Designing a minibinder for a Streptomyces YceI-like protein

The target is a lipid/polyisoprenoid-binding YceI-like domain-containing protein from Streptomyces.

Target sequence: MSDDLSSGLLAGRWTLDAAHSTVHFARKGLWGLITVTGTFGEIAGHADVLADGTARGTLTVGAGSLDTGNARRDRHLRSADFFGVAVHPKILFAAERIAPEGDAGQVRVSGELTVTGVTRPLTFTARATEAAPDGVTLTAEPEIDPAAHGMTWNLARMMRGPARLALTLRFVHTPAASETAGTADTTKASDA

Starting binder: DSELRGVAVFPLKSLEDAKKIIDFAEQIVGGNKDPKYDYELHHTVKKEGDIVYLKLYVLRTKKQ

The two are predicted to dock like this:
């Protein structure tokens, strides 16, 4: 009863379940008339839940895994005009603090986002829900300013406003090697 | 029945600049997955002296 996802998860390492996680993005183009949408298909990460119920962790996204359903657009998005995938293959979010805030299941996430090698602070609200006894799902819709990350190419100013993300990130608890009969044990390999 | 949505007129130095703008607009419109509407990008190009005038407009048609 008092052990809901918003008030505290099991302490320790939680690993991203990429197969049940999605990163969607949307941005208005053609002066707001059209919304361009897409996904990133290569994602990995982890979160470490502390004894006080806060957490920290990382999310890594393969920039070249973007897919908007249009090959010509995707090629341009991968170019130096946008993500510059040849030089900057990874997008990284380092979550410095994830903590309960507001309603049950609501958390505030604060950290640093690196896109195209440019790092900026990013803070947003997410909702944590339990999908299984050892699984938690975070959902969030943060907004990112592409220009703050050096993505300033914008012919005739056709692209408008922030990039809006829709994150569904499932994490599973990674039991420690010392989980057996009261014996603390050494390192557990983790995969991010 | 299509309806006119969005009109932009560009005075440009060259046809090459017009082609770049048209190409990017096509990238934005192409593969659009709007559940309610189909969008069609249209353009006209007219050279008057040293200036190239590009007009872009979009026709929106309601899906069945």
């Amino acid at each position: 009863m008092s052990d809901d996802l918003s008030s505290g998860l099991l302490a320790g390492r939680w690993t991203l379940d990429a197969a049940h996680s999605t990163v969607h993005f949307a941005r208005k183009g053609l002066w707001g008339l059209i919304t361009v949408t897409g996904t990133f298909g290569e994602i990995a990460g982890h979160a470490d839940v502390l004894a006080d119920g806060t957490a920290r962790g990382t999310l890594t996204v393969g920039a070249g895994s973007l897919d908007t359903g249009n090959a010509r657009r995707d090629r341009h998005l991968r170019s130096a005009d946008f993500f510059g995938v040849a030089v900057h293959p990874k997008i990284l979010f380092a979550a410095e603090r994830i903590a309960p805030e507001g309603d049950a299941g609501q958390v505030r996430v604060s950290g640093e986002l690196t896109v195209t090698g440019v790092t900026r602070p990013l803070t947003f609200t997410a909702r944590a829900t339990e999908a299984a006894p050892d699984g938690v799902t975070l959902t969030a819709e943060p907004e990112i300013d592409p220009a703050a990350h050096g993505m300033t190419w914008n012919l005739a100013r056709m692209m408008r406003g922030p990039a809006r993300l829709a994150l569904t990130l499932r994490f599973v608890h990674t039991p420690a090697a010392s989980e057996t009969a009261g014996t603390a044990d050494t390192t557990k390999a983790s995969d991010a | 029945d299509s309806e006119l949505r969005g009109v932009a007129v560009f005075p440009l130095k060259s046809l090459e600049d017009a082609k770049k703008i048209i190409d990017f607009a096509e990238q934005i419109v192409g593969g659009n997955k709007d559940p309610k509407y189909d969008y069609e990008l249209h353009h006209t190009v007219k050279k008057e002296g040293d200036i190239v005038y590009l007009k872009l407009y979009v026709l929106r048609t309601k899906k069945q």

All structures and binding outcomes here are predictions from modelled complexes, not measurements.

Round 1. Problem: The starting binder is our reference, the design to beat. Its first-strand Phe10 rests on target Trp31 and Ala156, and its loop residue Asn32 on target Ile34. Do F10Y and N32M weaken the predicted interaction? Solution: Yes, greatly. The variant cannot be placed reliably on the target, so contacts cannot show which change is responsible.

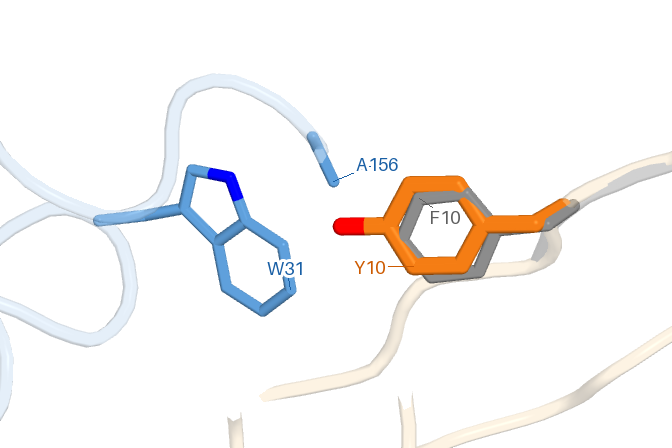
F10Y, laid onto the reference pose, by target Trp31 and Ala156, with the old side chain gray, the new orange and the target blue. Each close-up shows one of several predicted models, with close polar atoms joined by dashes; some don't hold up in repeat predictions, and the text doesn't count them.

Round 2. Problem: Binder Leu56, on the third strand, grazes target Trp31. Would swapping the reference for the L56P variant improve our hit? Solution: No, the prediction is a lateral move. Binder Pro56 and Val7 settle against target Trp31, but binder Ala8 leaves it, and binder Asp23 loses its salt bridge to target Arg72. These and other gains and losses may cancel.

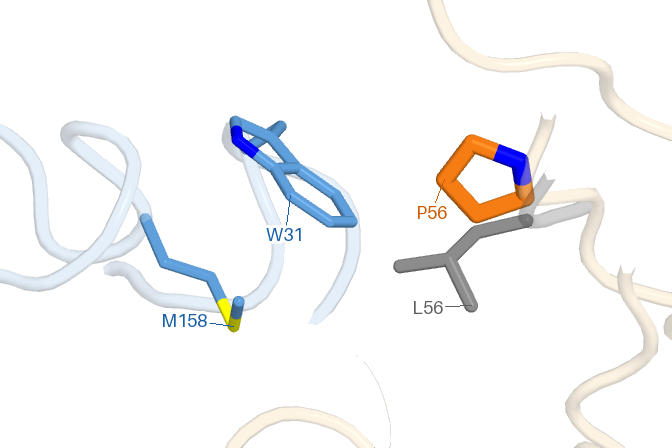
L56P beside target Trp31 and Met158.

Round 3. Problem: On the binder's helix, Phe24 nestles among target His76, Phe82, Trp153, Leu155, Met158 and Met159, while binder Gln27 touches target Arg72 and hydrogen-bonds to Arg73 and His76. True or false: with F24W and Q27R, predicted binding falls short of the reference. Solution: True, it is expected to bind less well. Tryptophan keeps those neighbours and adds a hydrogen bond to the target's Leu155 backbone, but arginine brings positive charge near target Arg72. Repulsion is a plausible cause, though the larger ring could contribute.

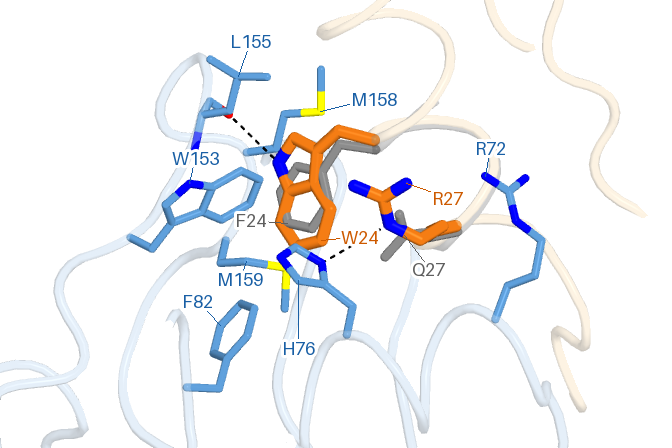
F24W and Q27R among target Arg72, His76, Trp153 and Leu155.

Round 4. Problem: Binder Phe10 lies against target Trp31 and Ala156, and binder Leu56 skims that tryptophan. Do F10Y and L56M weaken the modelled interaction? Solution: Yes, severely. Tyrosine hydrogen-bonds to target Trp31 and the Ala156 backbone, and methionine meets Trp31, yet binder Gln27 and Gly30 lose their backbone hydrogen bonds to target Arg73. Both Tyr10 variants fare badly, which casts suspicion on the hydroxyl without isolating it.

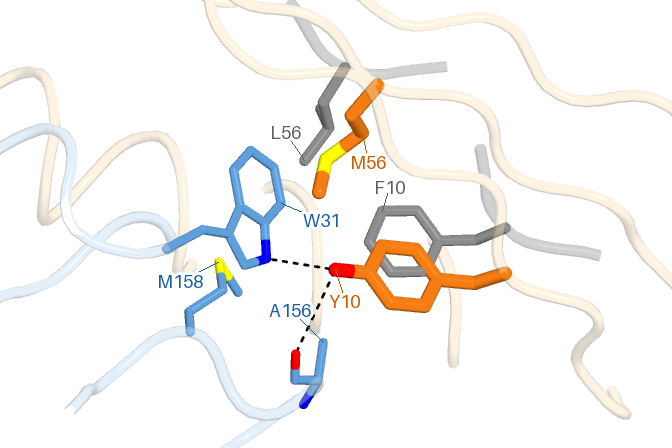
F10Y and L56M with target Trp31, Ala156 and Met158.

Round 5. Problem: The binder's helical Ile28 fits against target Gly29, Leu30, Ile34, Met158 and Met159, while its Leu56 hardly reaches target Trp31. Would adopting I28A and L56K improve our hit? Solution: No, a large setback is predicted, with no dependable placement on the target. Shrinking a well-packed side chain and putting charge beside a greasy surface could each be responsible.

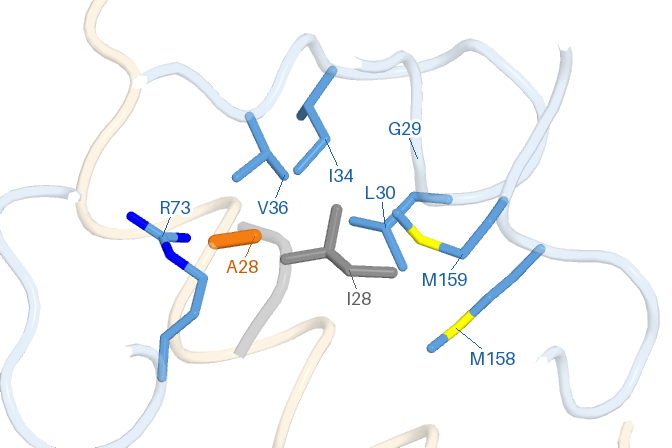
I28A amid target Leu30, Ile34, Met158 and Met159.

Round 6. Problem: Binder Phe24 occupies the largely hydrophobic pocket between target His76 and Trp153. True or false: with F24V, the binder is no longer predicted to match the reference. Solution: True, modelled binding is weaker. Valine retains target Trp153, Leu155 and Met158 but misses His76, Phe82 and Met159, and binder Gln27 loses its hydrogen bonds to the target. The ring probably both fills the pocket and positions the helix.

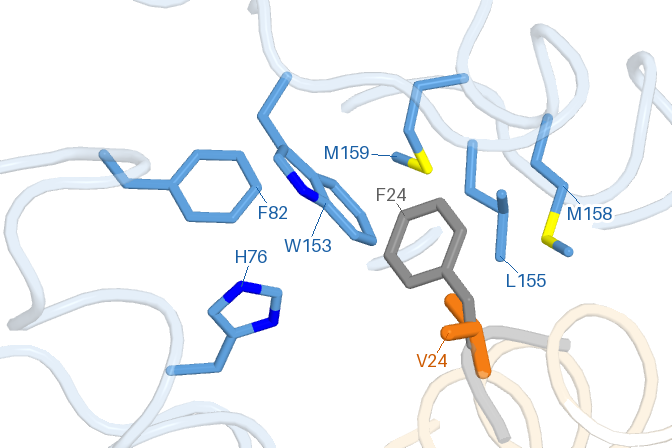
F24V among target His76, Phe82, Trp153 and Met159.

Round 7. Problem: On the binder's helix, Lys20 brushes target Leu155, a turn from the pocket-filling Phe24. Do K20E and F24Q weaken the predicted interaction? Solution: Yes, they do. The new glutamine hydrogen-bonds to target His76 but misses Phe82 and Met159, and binder Gln27 lets go of that histidine. Binder Glu20 stays peripheral, so lost aromatic packing seems the likelier cause.

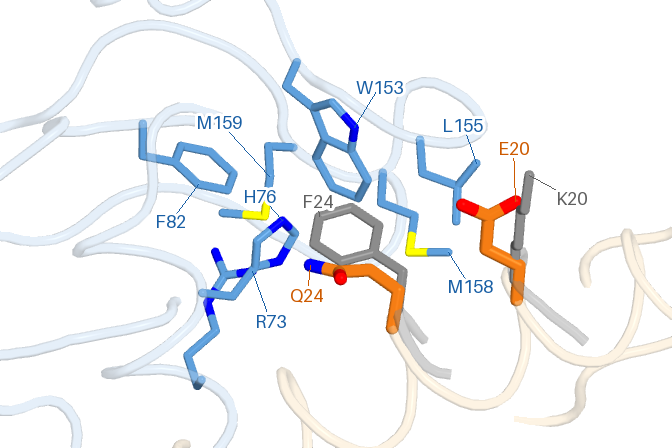
F24Q and K20E with target His76, Trp153 and Leu155.

Round 8. Problem: The binder's helical Asp23 forms a salt bridge with target Arg72, and its Asn32 leans on target Ile34. Would switching to D23I and N32Q improve our hit? Solution: No, the prediction is a setback. Binder Ile23 finds no steady partner, Gln32 hydrogen-bonds to the target's Thr35 backbone, and binder Tyr39 leaves target Leu33. Losing the charge pair may outweigh the new bond.

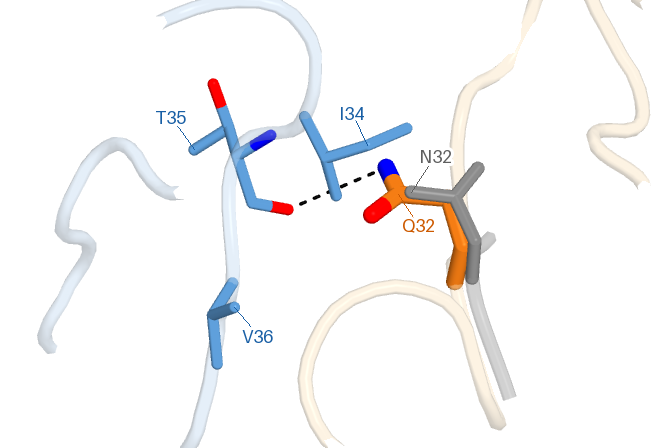
N32Q beside target Ile34, Thr35 and Val36.

Round 9. Problem: Binder Asp23 pairs with target Arg72, while binder Phe24 fills the pocket. True or false: with D23E and F24E, predicted binding falls below the reference. Solution: True, far below. Binder Glu23 loses the salt bridge despite keeping its charge, Glu24 lies against target Trp153, Leu155 and Met158, and binder Gln27 loses its hydrogen bonds to the target. A carboxylate in such oily surroundings is probably costly.

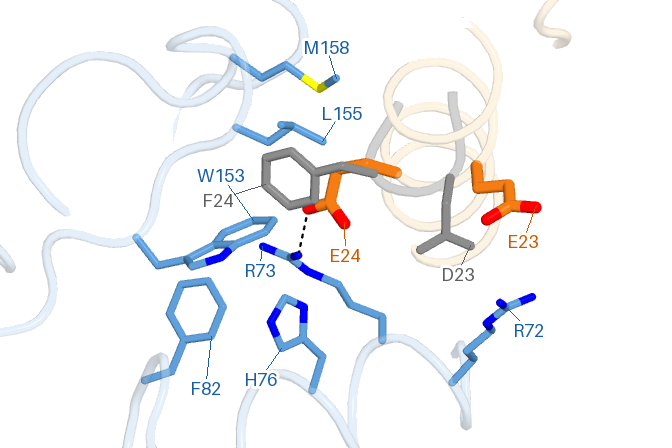
F24E and D23E with target Arg72, His76, Trp153 and Leu155.

Round 10. Problem: The binder's first-strand Pro11 has no steady target contact, while its Gln27 meets target Arg72, Arg73 and His76. Do P11R and Q27E weaken the interaction? Solution: No, it is predicted to tighten, and this variant becomes the reference. Binder Glu27 keeps the hydrogen bonds and now rests against target Arg73 rather than Arg72, while binder Arg11 finds no lasting target partner. Negative charge plausibly suits this arginine-bearing target helix, but neither change is tested alone.

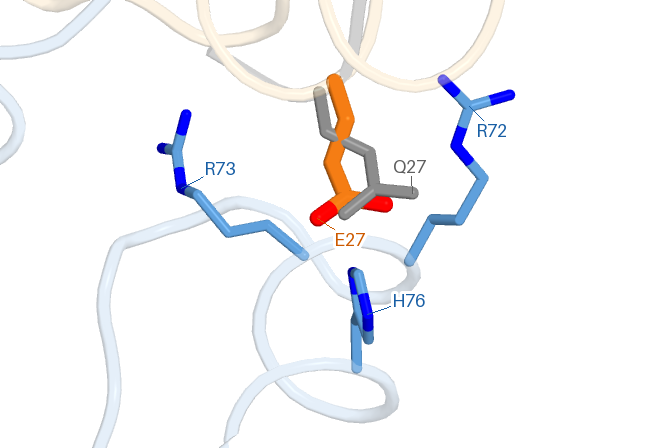
Q27E beside target Arg72, Arg73 and His76.

Round 11. Problem: Binder Phe10 spans target Trp31 and Ala156. Would trading the reference for the F10I variant improve our hit? Solution: No, it is a computed setback. Isoleucine keeps target Trp31 but loses Ala156, suggesting that the ring's reach matters as well as its hydrophobicity.

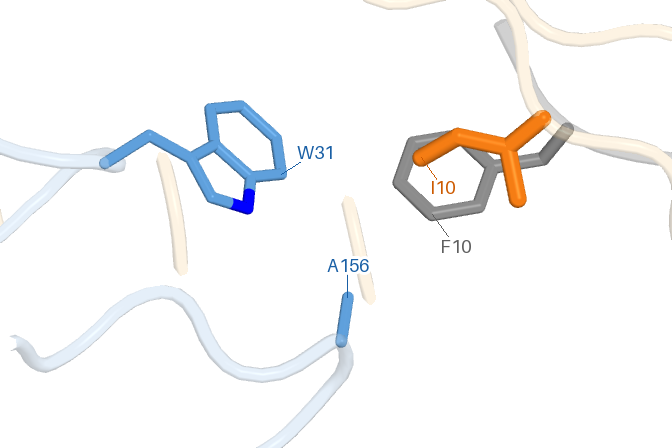
F10I with target Trp31 and Ala156.

Round 12. Problem: In the current reference, the binder's first-strand Val7 touches target Trp31. True or false: with V7I, the binder no longer binds as well. Solution: False; it is predicted to bind about as well, and the reference stays. Isoleucine also reaches target Leu30, a contact that apparently adds little.

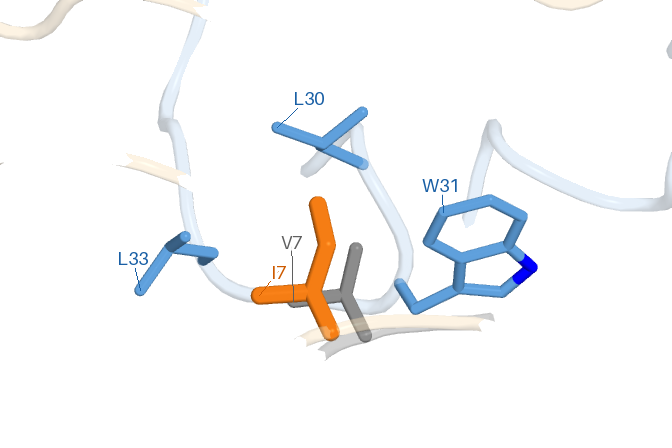
V7I near target Leu30, Trp31 and Leu33.

Round 13. Problem: Binder Lys20 makes only glancing contact with target Leu155. Does K20W weaken the modelled interaction? Solution: Yes, sharply. Tryptophan touches that leucine just as lightly, so the contacts do not explain the drop.

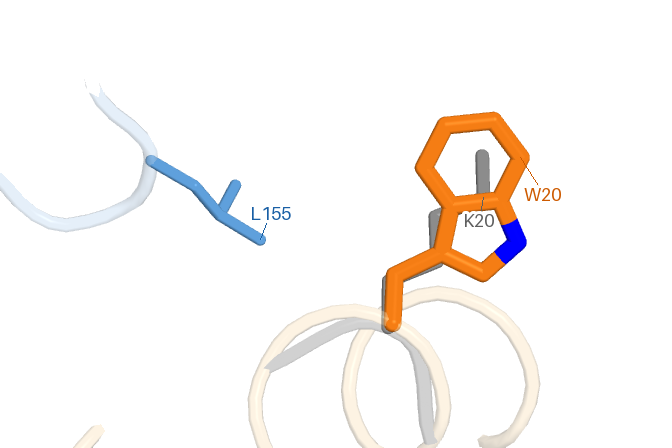
K20W beside target Leu155.

Round 14. Problem: Binder Gly6, on the first strand, has no consistent target contact. Would taking the G6L variant improve our hit? Solution: Yes, an improvement is predicted, and it becomes the reference. Leucine has no steady target partner either, so contacts offer no explanation. Replacing flexible glycine may stabilize the strand.

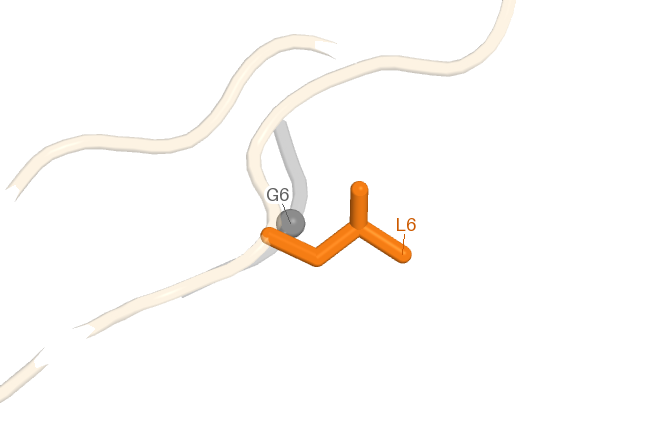
G6L, with no target residue near enough to draw.

Round 15. Problem: The binder's loop residue Lys33 just brushes target Thr37 and Thr68. True or false: with K33N, binding no longer matches the reference. Solution: False; predicted binding is about equal, and the change is not kept. Asparagine gives up those faint contacts, which suggests they matter little.

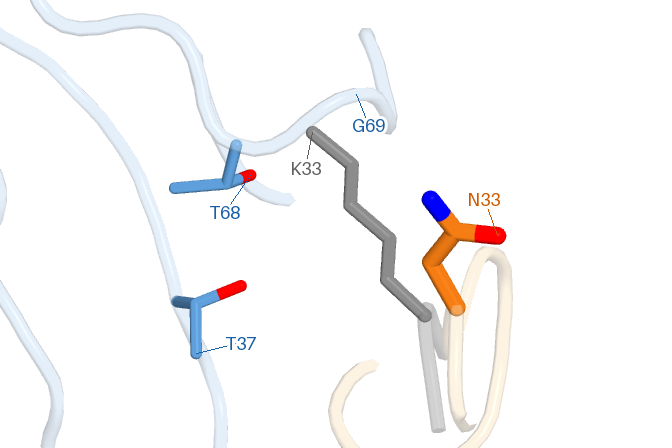
K33N near target Thr37, Thr68 and Gly69.

Round 16. Problem: The binder's first-strand Arg5 grazes target Leu33, and its Phe24 contacts target His76, Trp153, Leu155, Met158 and Met159. Do R5M and F24M weaken the predicted interaction? Solution: Yes, it weakens. Binder Met5 settles on target Leu33, but binder Met24 misses target His76 and Leu155. Binder Glu27 gains a salt bridge to target Arg73, yet binder residues 27, 28 and 30 lose their backbone hydrogen bonds to it. Losing the ring is the likelier cause, though it is not isolated here.

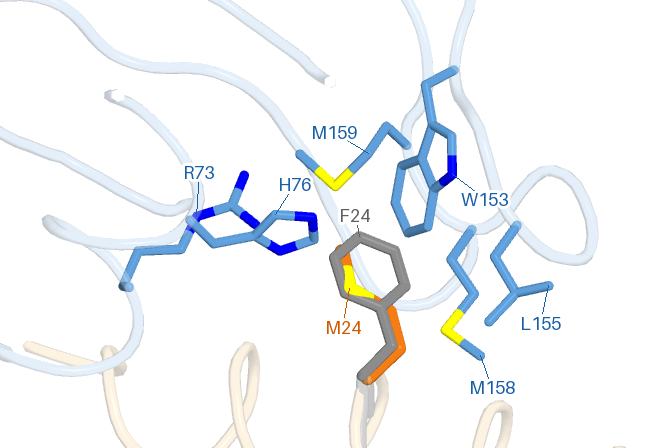
F24M among target Arg73, His76, Trp153 and Leu155.

The best design comes from round 14. It carries G6L, P11R and Q27E, and is predicted to bind far better than the start, with a confidently modelled interface.

Final binder: DSELRLVAVFRLKSLEDAKKIIDFAEEIVGGNKDPKYDYELHHTVKKEGDIVYLKLYVLRTKKQ

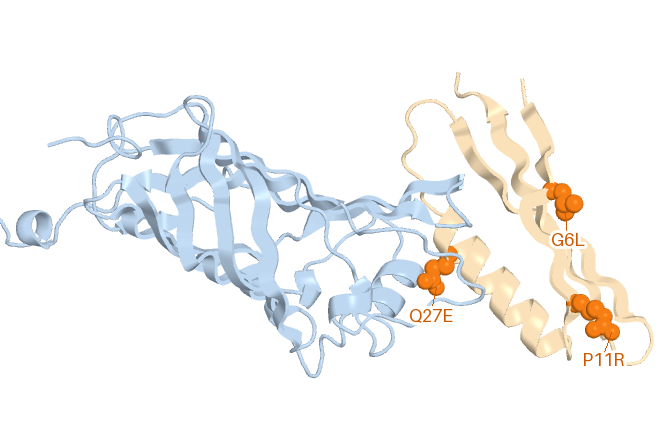
The final complex, with the target pale blue, the binder pale orange and the G6L, P11R and Q27E side chains as orange spheres.

The predictions favor a hydrophobic centre on the binder: Phe24 in the pocket around target Trp153, Ile28 against target Leu30, Ile34, Met158 and Met159, and Phe10 across target Trp31 and Ala156. Binder Ala8, Ile21, Ala25, Tyr39, Leu56 and Val58 complete the packing. Facing target Arg72, Arg73 and His76, they favor acidic binder Asp23 and Glu27 (the latter tested only alongside Arg11), with backbone hydrogen bonds from binder positions 27, 28 and 30 to target Arg73. Away from the contacts, leucine is preferred to glycine at binder position 6.

On the binder, the predictions argue directly against Val24, Ile10 and Trp20. From paired changes, and so less certainly, they also discourage the other replacements tried for Phe24, tyrosine at 10, alanine at 28, positive charge at 27 and replacing Asp23.